# An antibody Fv against a Campylobacter colicin immunity domain

The target was a colicin immunity domain-containing protein from Campylobacter: MMILLNTINGSSFVIYNNFLTLMKDFANDKIDASTYQTQFFKLLHKNDGFFNNYYDVMQSLFYDVEEYCPIKELRNAGEIDEIALKNSTINTLNQIKP

The starting Fv, with VH and VL each numbered sequentially, was: VH: EVQLQQSGAELVKPGASVKLSCKASGYTSTFYYMHWVKQRPGRGLEWIGRIDTFFGHAKYNLKFKSKATLTVDKPSSTAYMQLSSLTSEDSAVYYCARSDGDDNGALEYWGQGTTLTVSS VL: QAVVTQESALTTSPGETVTLTCRSSTGAVGTSFHANWVQEKPRHLFTGLIGGNTNRLPGVPARFSGSLIGNKAALTITGAQTEDEAIYFCALYISARTVFGGGTKLTVL

The predicted pose of the binder on its target:
């Protein structure tokens, strides 16, 4: 379930309660990669049982989320851009859908 | 309150390896990061890397990638840093510091430091 | 590759407001990159002060605040006290990596 909070300046602030919704919103360009990365870590901290049901594929996705670097000039070898992260997320969604 | 207790001072010879430890106590979530930081006089602080305590995935400062190896032991709540091929440049105080996954890398809790002296 | 730059030293007096700044060589400190502030007192006593640019960590006195000013992160001490004499490090968090600034030595006379 997604809870939308507005900030003082009228910007939307999205809060996620499950991994599937978060992944789908990123795959569908509803949020950017930096927001996706931040919210992914917050969900993981909350110990979501969804993660345990799909442990291997979600572990692999977690490693890709950690390797995302938004600034090309700071990106080390092995780190990835938004396109690679989105492809990884879509591939993970394809593996966990019924 | 979370407390981080580091292993005692080490005196080692050049070319050796050493393994430093950092034990977390107090309430500990199942997912957090342990960071390692090097301090030499006049050189400020250098971030070595961090490791998550759930999957054991480490990220390194490229400067230290061939020098340091980070591991965790979940049952004992202990993080380790092994430093290899020691030289005098490795003589420093080394700190562990903890961040939680939802605080954007805030280094909230720090260990007391471990002094490493590499002496020929 | 990023270099994080801080004032090397600042002097203030008890009761005064002082602001320390933190700049990245790679451009603006912003919402995608988070500045953290750490205090070092004598005998290597490190304490986290601010995380996520602005979030005061538990137990940190209310006189400490974090903000973004233009392209820089800032730590403001409102009503400095003599025990605030310390070295203050800025730490920039990007893509799960941290880069420390050189530290600012604050003297409170």

All structures and outcomes below were computed, and none rests on a binding measurement.

## CDR-H1, CDR-H2 and their partner loops

The first variant, VH F31D with VL R97M, had weaker predicted binding than the starting design, which served as the template. In CDR-H1, F31 had packed against target L44 and F62, whereas aspartate made only a backbone hydrogen bond to target H45. In CDR-L3, methionine lost the arginine's salt bridge to target E79 and its hydrogen bond to the target L74 backbone. Either loss could account for the result.

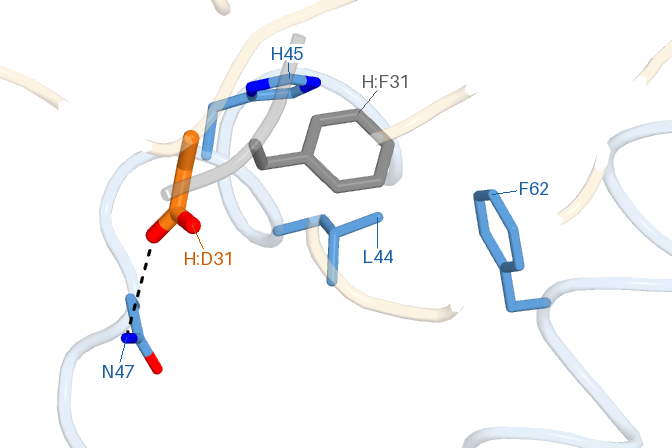
VH F31D near target L44, H45 and F62, with the old side chain gray, the new one orange and the target blue. Only one of the repeated predictions is pictured each time, with dashes for its possible hydrogen bonds; a bond that most other predictions lack is treated as absent in the text.

VH D52V with VL S95D was far less likely to bind, by the model. Valine kept the CDR-H2 contact with target F62 and removed a negative charge near target E66, which looks harmless. In CDR-L3, however, aspartate still touched target C69 but lost the serine's hydrogen bond to the target Y68 backbone. A new carboxylate may be unwelcome on this acidic surface, though the two mutations were not separated.

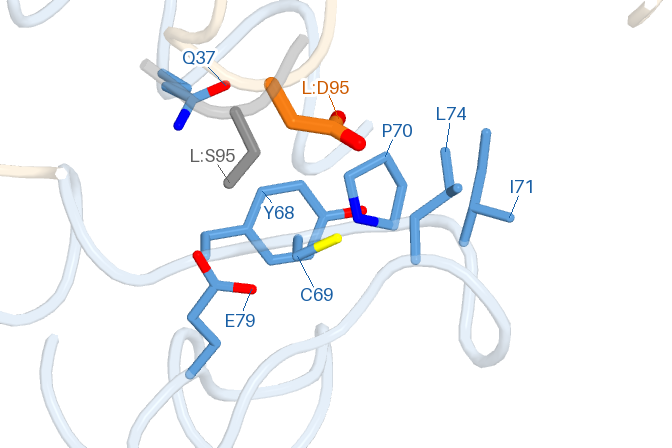
VL S95D with target Y68, C69, P70 and E79.

Predicted binding was greatly reduced by VH F55K/K59F, both in CDR-H2. F55 had lain against target F51, Y55, Q59 and F62, while K59 had bonded to the target E66 backbone and paired with target E79. The model could not place this variant reliably, so its contacts are unknown. Presumably a charge on the aromatic patch and a ring among the acids suited neither site.

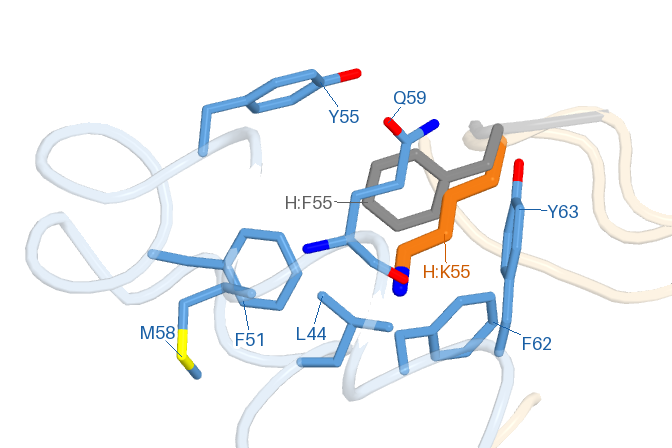
VH F55K laid onto the template's pose, near target F51, Y55, Q59 and F62.

VH F55H/D102L was predicted to be deleterious. Of the phenylalanine's partners, the smaller, more polar histidine retained only target F62, and neighboring VH F54 slipped off target Y55. Leucine in CDR-H3 packed against target K42 and H45 as the aspartate had, though without its complementary charge. The thinner aromatic packing is the more visible explanation.

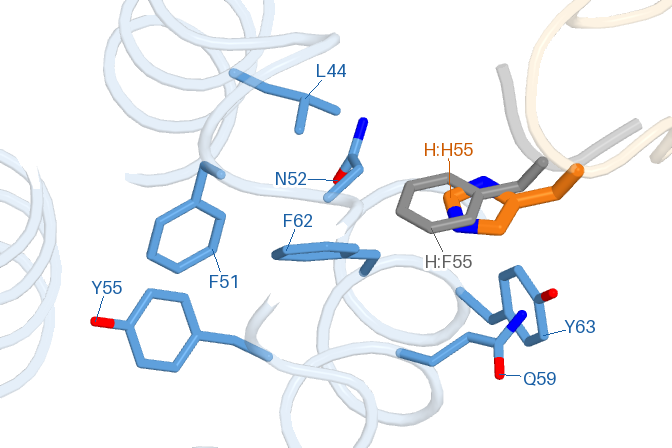
VH F55H among target F51, Y55, Q59 and F62.

VH F55P/G101T was also expected to hurt. Proline touched target Q59, F62 and Y63 but did not reach target F51 or Y55. Threonine added a hydrogen bond from CDR-H3 to the target F41 backbone, where glycine had only grazed the surface. Every replacement of VH F55 had thus fared poorly, suggesting a need for a large hydrophobic ring, although each came with a second mutation.

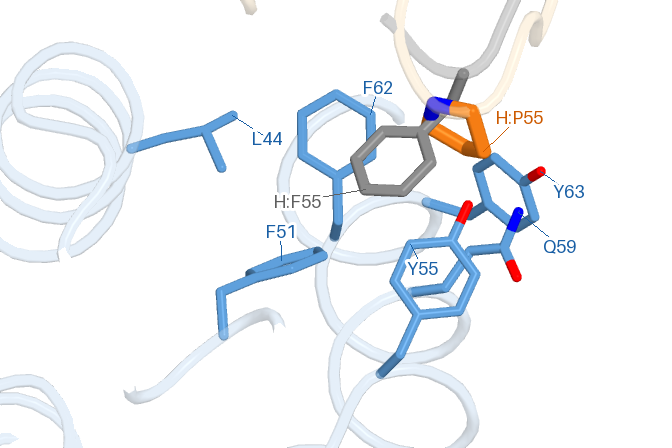
VH F55P with target F51, Y55, F62 and Y63.

## Around target F41, H45 and F62

With VH Y33F/N104D, predicted binding was stronger, and this variant became the template. Removing the hydroxyl in CDR-H1 sacrificed a hydrogen bond to target E66, but the ring now packed against target F41, and VH F31 gained contact with target H45. In CDR-H3, D104 just brushed target T38, where asparagine had made no lasting contact. Better nonpolar packing is a plausible cause, but a contribution from D104 cannot be excluded.

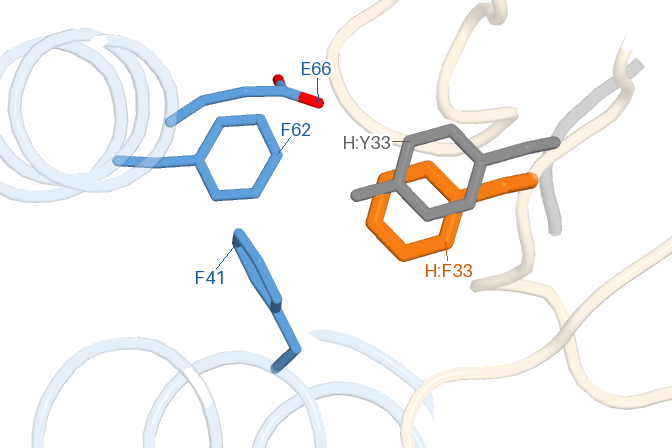
VH Y33F with target F41, F62 and E66.

VH D100R left predicted binding essentially unchanged and was not kept. Both residues packed against target H45 from CDR-H3, and arginine added a hydrogen bond to it. Since reversing the charge mattered so little, this position probably did not depend on a particular charge.

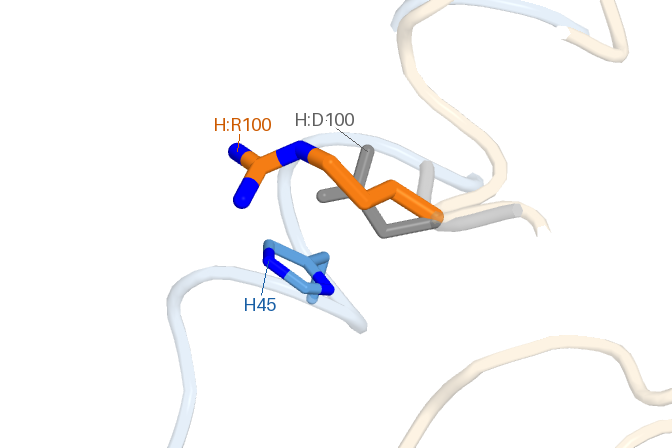
VH D100R beside target H45.

The pairing of VH D52T with VL T26I reduced predicted binding. Threonine kept the contact with target F62, and isoleucine in CDR-L1 packed more fully against target L74. Nearby, though, VL S32, F33 and I94 lost their contacts with target I71, L74 and P70, respectively. The bulkier residue may have disturbed that edge. Alternatively, VH D52 may help shape its loop, since neither variant that relieved its apparent repulsion with target E66 had gained.

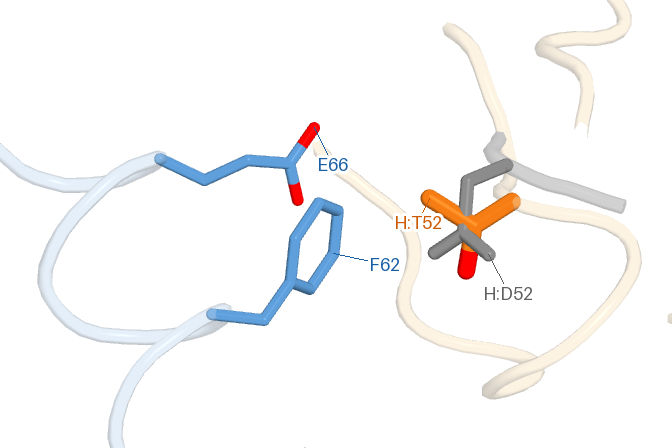
VH D52T near target F62 and E66.

VH F31S/F54G made the Fv less likely to bind, by the model. Serine held on to target H45 but gave up target L44 and F62. Glycine in CDR-H2 replaced none of the ring's packing against target G49, F50 and Y55. New hydrogen bonds from VH D52 and G101 to target H45 apparently could not compensate for so much lost hydrophobic surface.

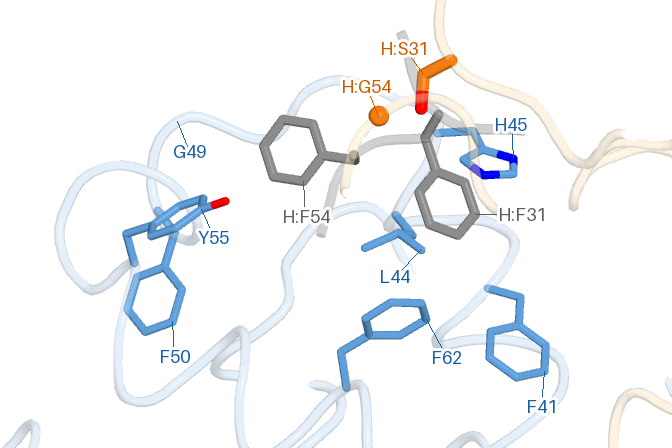
VH F31S/F54G with target L44, H45, F50, Y55 and F62.

On its own, VH S29F was predicted to be deleterious. This CDR-H1 serine had only skimmed target H45 and D48, and phenylalanine found no stable partner. Meanwhile VH F31 came away from target L44 and F62, so the damage was probably indirect, through a change in how the loop sat.

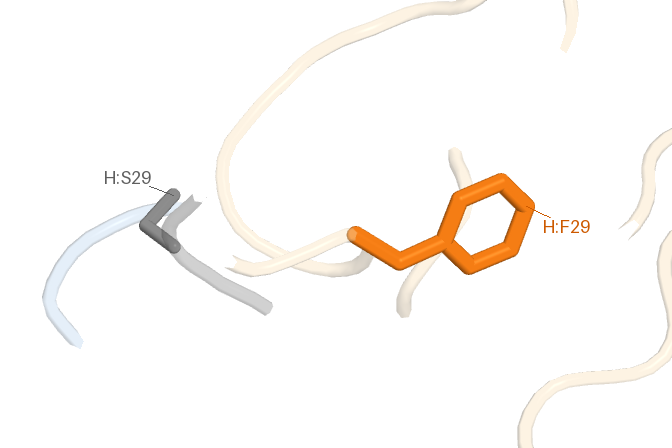
VH S29F, with the old binder laid onto the new pose and no target residue close enough to draw.

## CDR-L3 and the rim at target H45

VH D100E with VL S95K gave weaker predicted binding. Glutamate packed against target H45 much as aspartate had. Lysine, by contrast, lost the serine's hydrogen bonds to the backbone of target Y68 and C69 and lay against target P70, while adjacent VL I94 lost target P70 and I71. With both aspartate and lysine appearing in poorer variants, VL position 95 may have had little room for a larger, charged side chain.

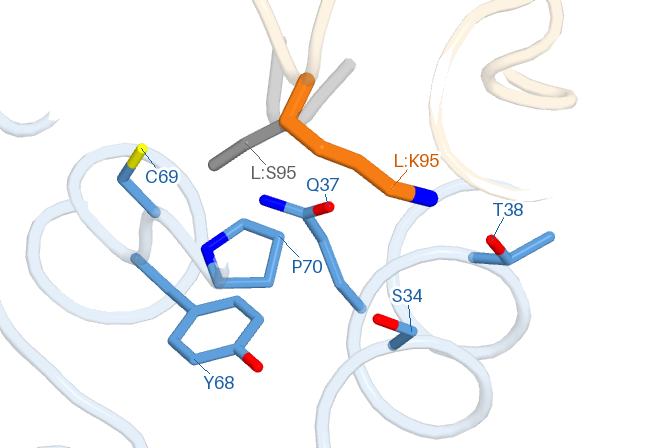
VL S95K near target Y68, C69 and P70.

Predicted binding was reduced by VH S29V as well. Like phenylalanine, valine made no persistent contact, and more distant packing was lost, of VH H57 against target E66 and VL F33 against target I71. The local contacts explain little here, but both substitutions suggest that the small, polar serine suited this loop better than a hydrophobic residue.

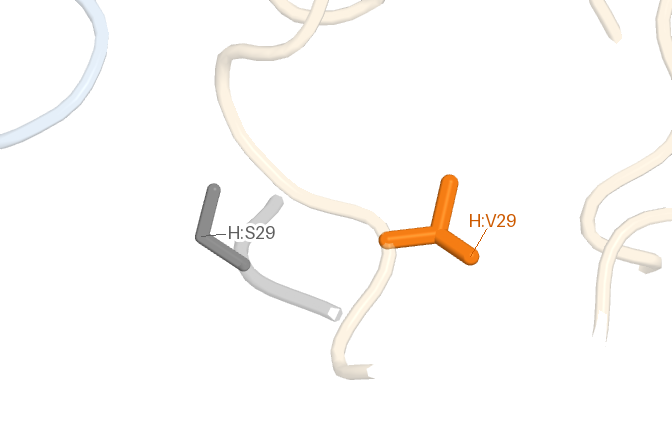
VH S29V, with the old binder laid onto the new pose and no target residue within drawing range.

VL S95G improved predicted binding and was carried into the template. Glycine gave up the serine's hydrogen bonds and only lightly touched the target around Y68, C69 and P70. However, VL A2 and I94 now packed against target L74, and VH K59 against target E66. Removing the side chain may have let CDR-L3 settle closer or adopt a more favorable backbone shape, which would also fit the aspartate and lysine variants.

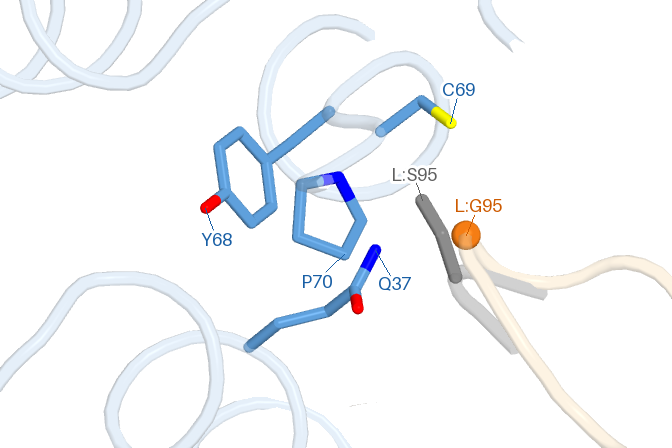
VL S95G with target Q37, Y68, C69 and P70.

VH D100L was expected to hurt. Leucine still packed against target H45, but the backbone hydrogen bond that D100 made to it in this template disappeared, as did a salt bridge between VH K59 and target E67. Given that arginine had been tolerated, the site seemed to prefer a polar residue, although the paired mutation left glutamate's own effect unresolved.

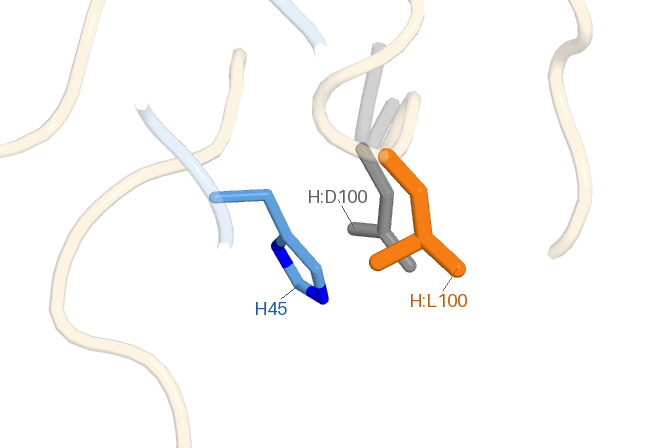
VH D100L beside target H45.

## The target helix bearing E66 and E67

VH H57Y with VL A96V was predicted to be beneficial and became the next template. Tyrosine in CDR-H2 kept the histidine's packing against target F62, Y63 and E66, and extended to target E67, with which it formed a hydrogen bond. Valine in CDR-L3 kept the alanine's contact with target E66 and reached target F41. Both larger residues seemed to fill available space, at the price of bonds from VH S29 and K59 to target H45 and E66, respectively. Neither was tried alone.

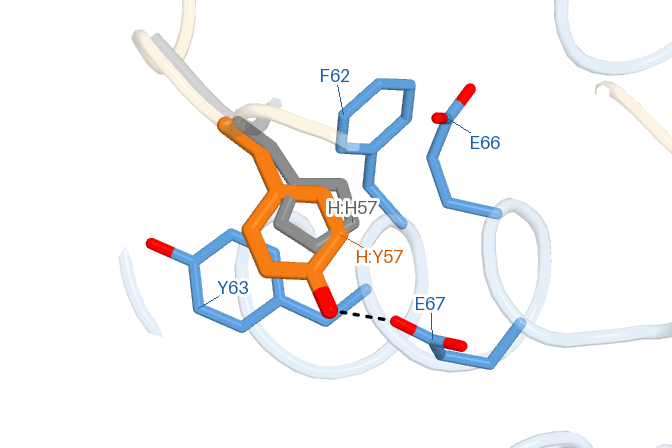
VH H57Y along target F62, Y63, E66 and E67.

Predicted binding was weaker with VH Y57P. Proline still touched target F62 and Y63 but lost target E66 and E67, including the hydrogen bond, and VH K59 no longer packed against target E67. This argues for a long aromatic residue with a polar tip, though proline may also have strained the loop.

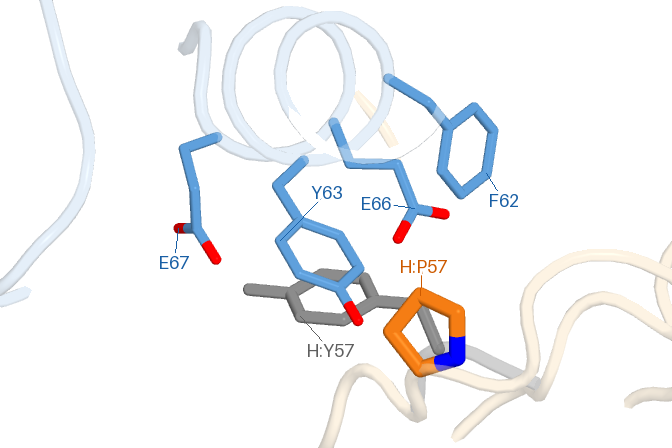
VH Y57P with target F62, Y63, E66 and E67.

VL F33M/V96S was predicted to be about neutral, and the template was retained. Methionine in CDR-L1 kept target I71 but lost target L74. Serine gave up packing against target F41 and instead hydrogen-bonded to target Q37 and to both the side chain and backbone of target E66. The polar gains may have balanced the nonpolar losses, or both mutations may have mattered little.

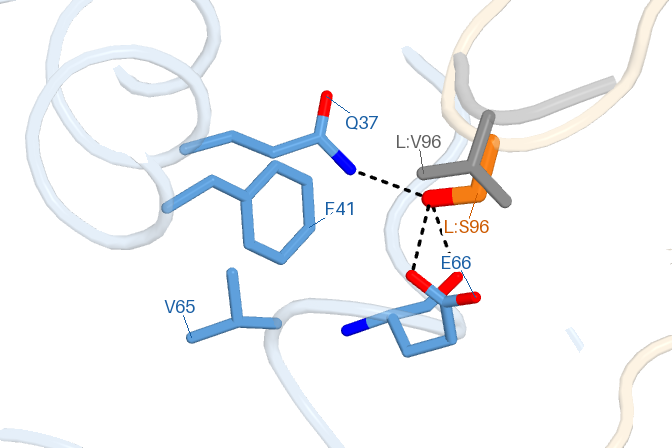
VL V96S near target Q37, F41 and E66.

## What the target wants from a binder

The best design carried VH Y33F/H57Y/N104D and VL S95G/A96V. By the model, it was far more likely to bind than the starting Fv, and its interface was predicted with confidence.

Its sequence was: VH: EVQLQQSGAELVKPGASVKLSCKASGYTSTFYFMHWVKQRPGRGLEWIGRIDTFFGYAKYNLKFKSKATLTVDKPSSTAYMQLSSLTSEDSAVYYCARSDGDDDGALEYWGQGTTLTVSS VL: QAVVTQESALTTSPGETVTLTCRSSTGAVGTSFHANWVQEKPRHLFTGLIGGNTNRLPGVPARFSGSLIGNKAALTITGAQTEDEAIYFCALYIGVRTVFGGGTKLTVL

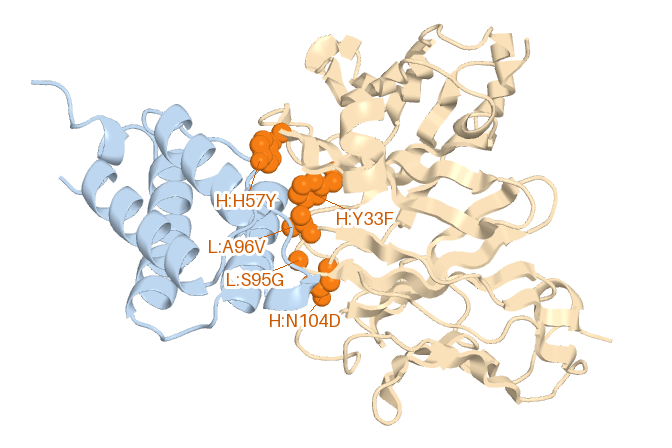
The final complex, with the target pale blue, the binder pale orange and side chains that differ from the start as orange spheres.

The predictions favored large hydrophobic rings over the patch formed by target F41, L44, Y55 and F62, supplied by phenylalanines at VH 31, 33, 54 and 55. Beside that patch, the acidic target residues called for cations and hydrogen-bond donors. VH R50 paired with target E66, VH K59 with target E67 and E79, and VL R97 with target E79, while VH Y57 combined helix packing with a hydrogen bond to target E67.

At the target loop from Y68 to P70, the model preferred glycine at VL 95, with nearby VL residues, including F33 and I94, covering target I71 and L74. VL 96 appeared to accept either valine or serine. By target H45, aspartate or arginine suited VH 100, and serine was preferred at VH 29.

The predictions argued against hydrophobic replacements at VH 29 or 100 and against proline at VH 57. Less directly, because the evidence came from paired mutations, they discouraged shrinking or charging the VH aromatics, removing the cations facing target E79, replacing VH D52, and placing a charged side chain at VL 95.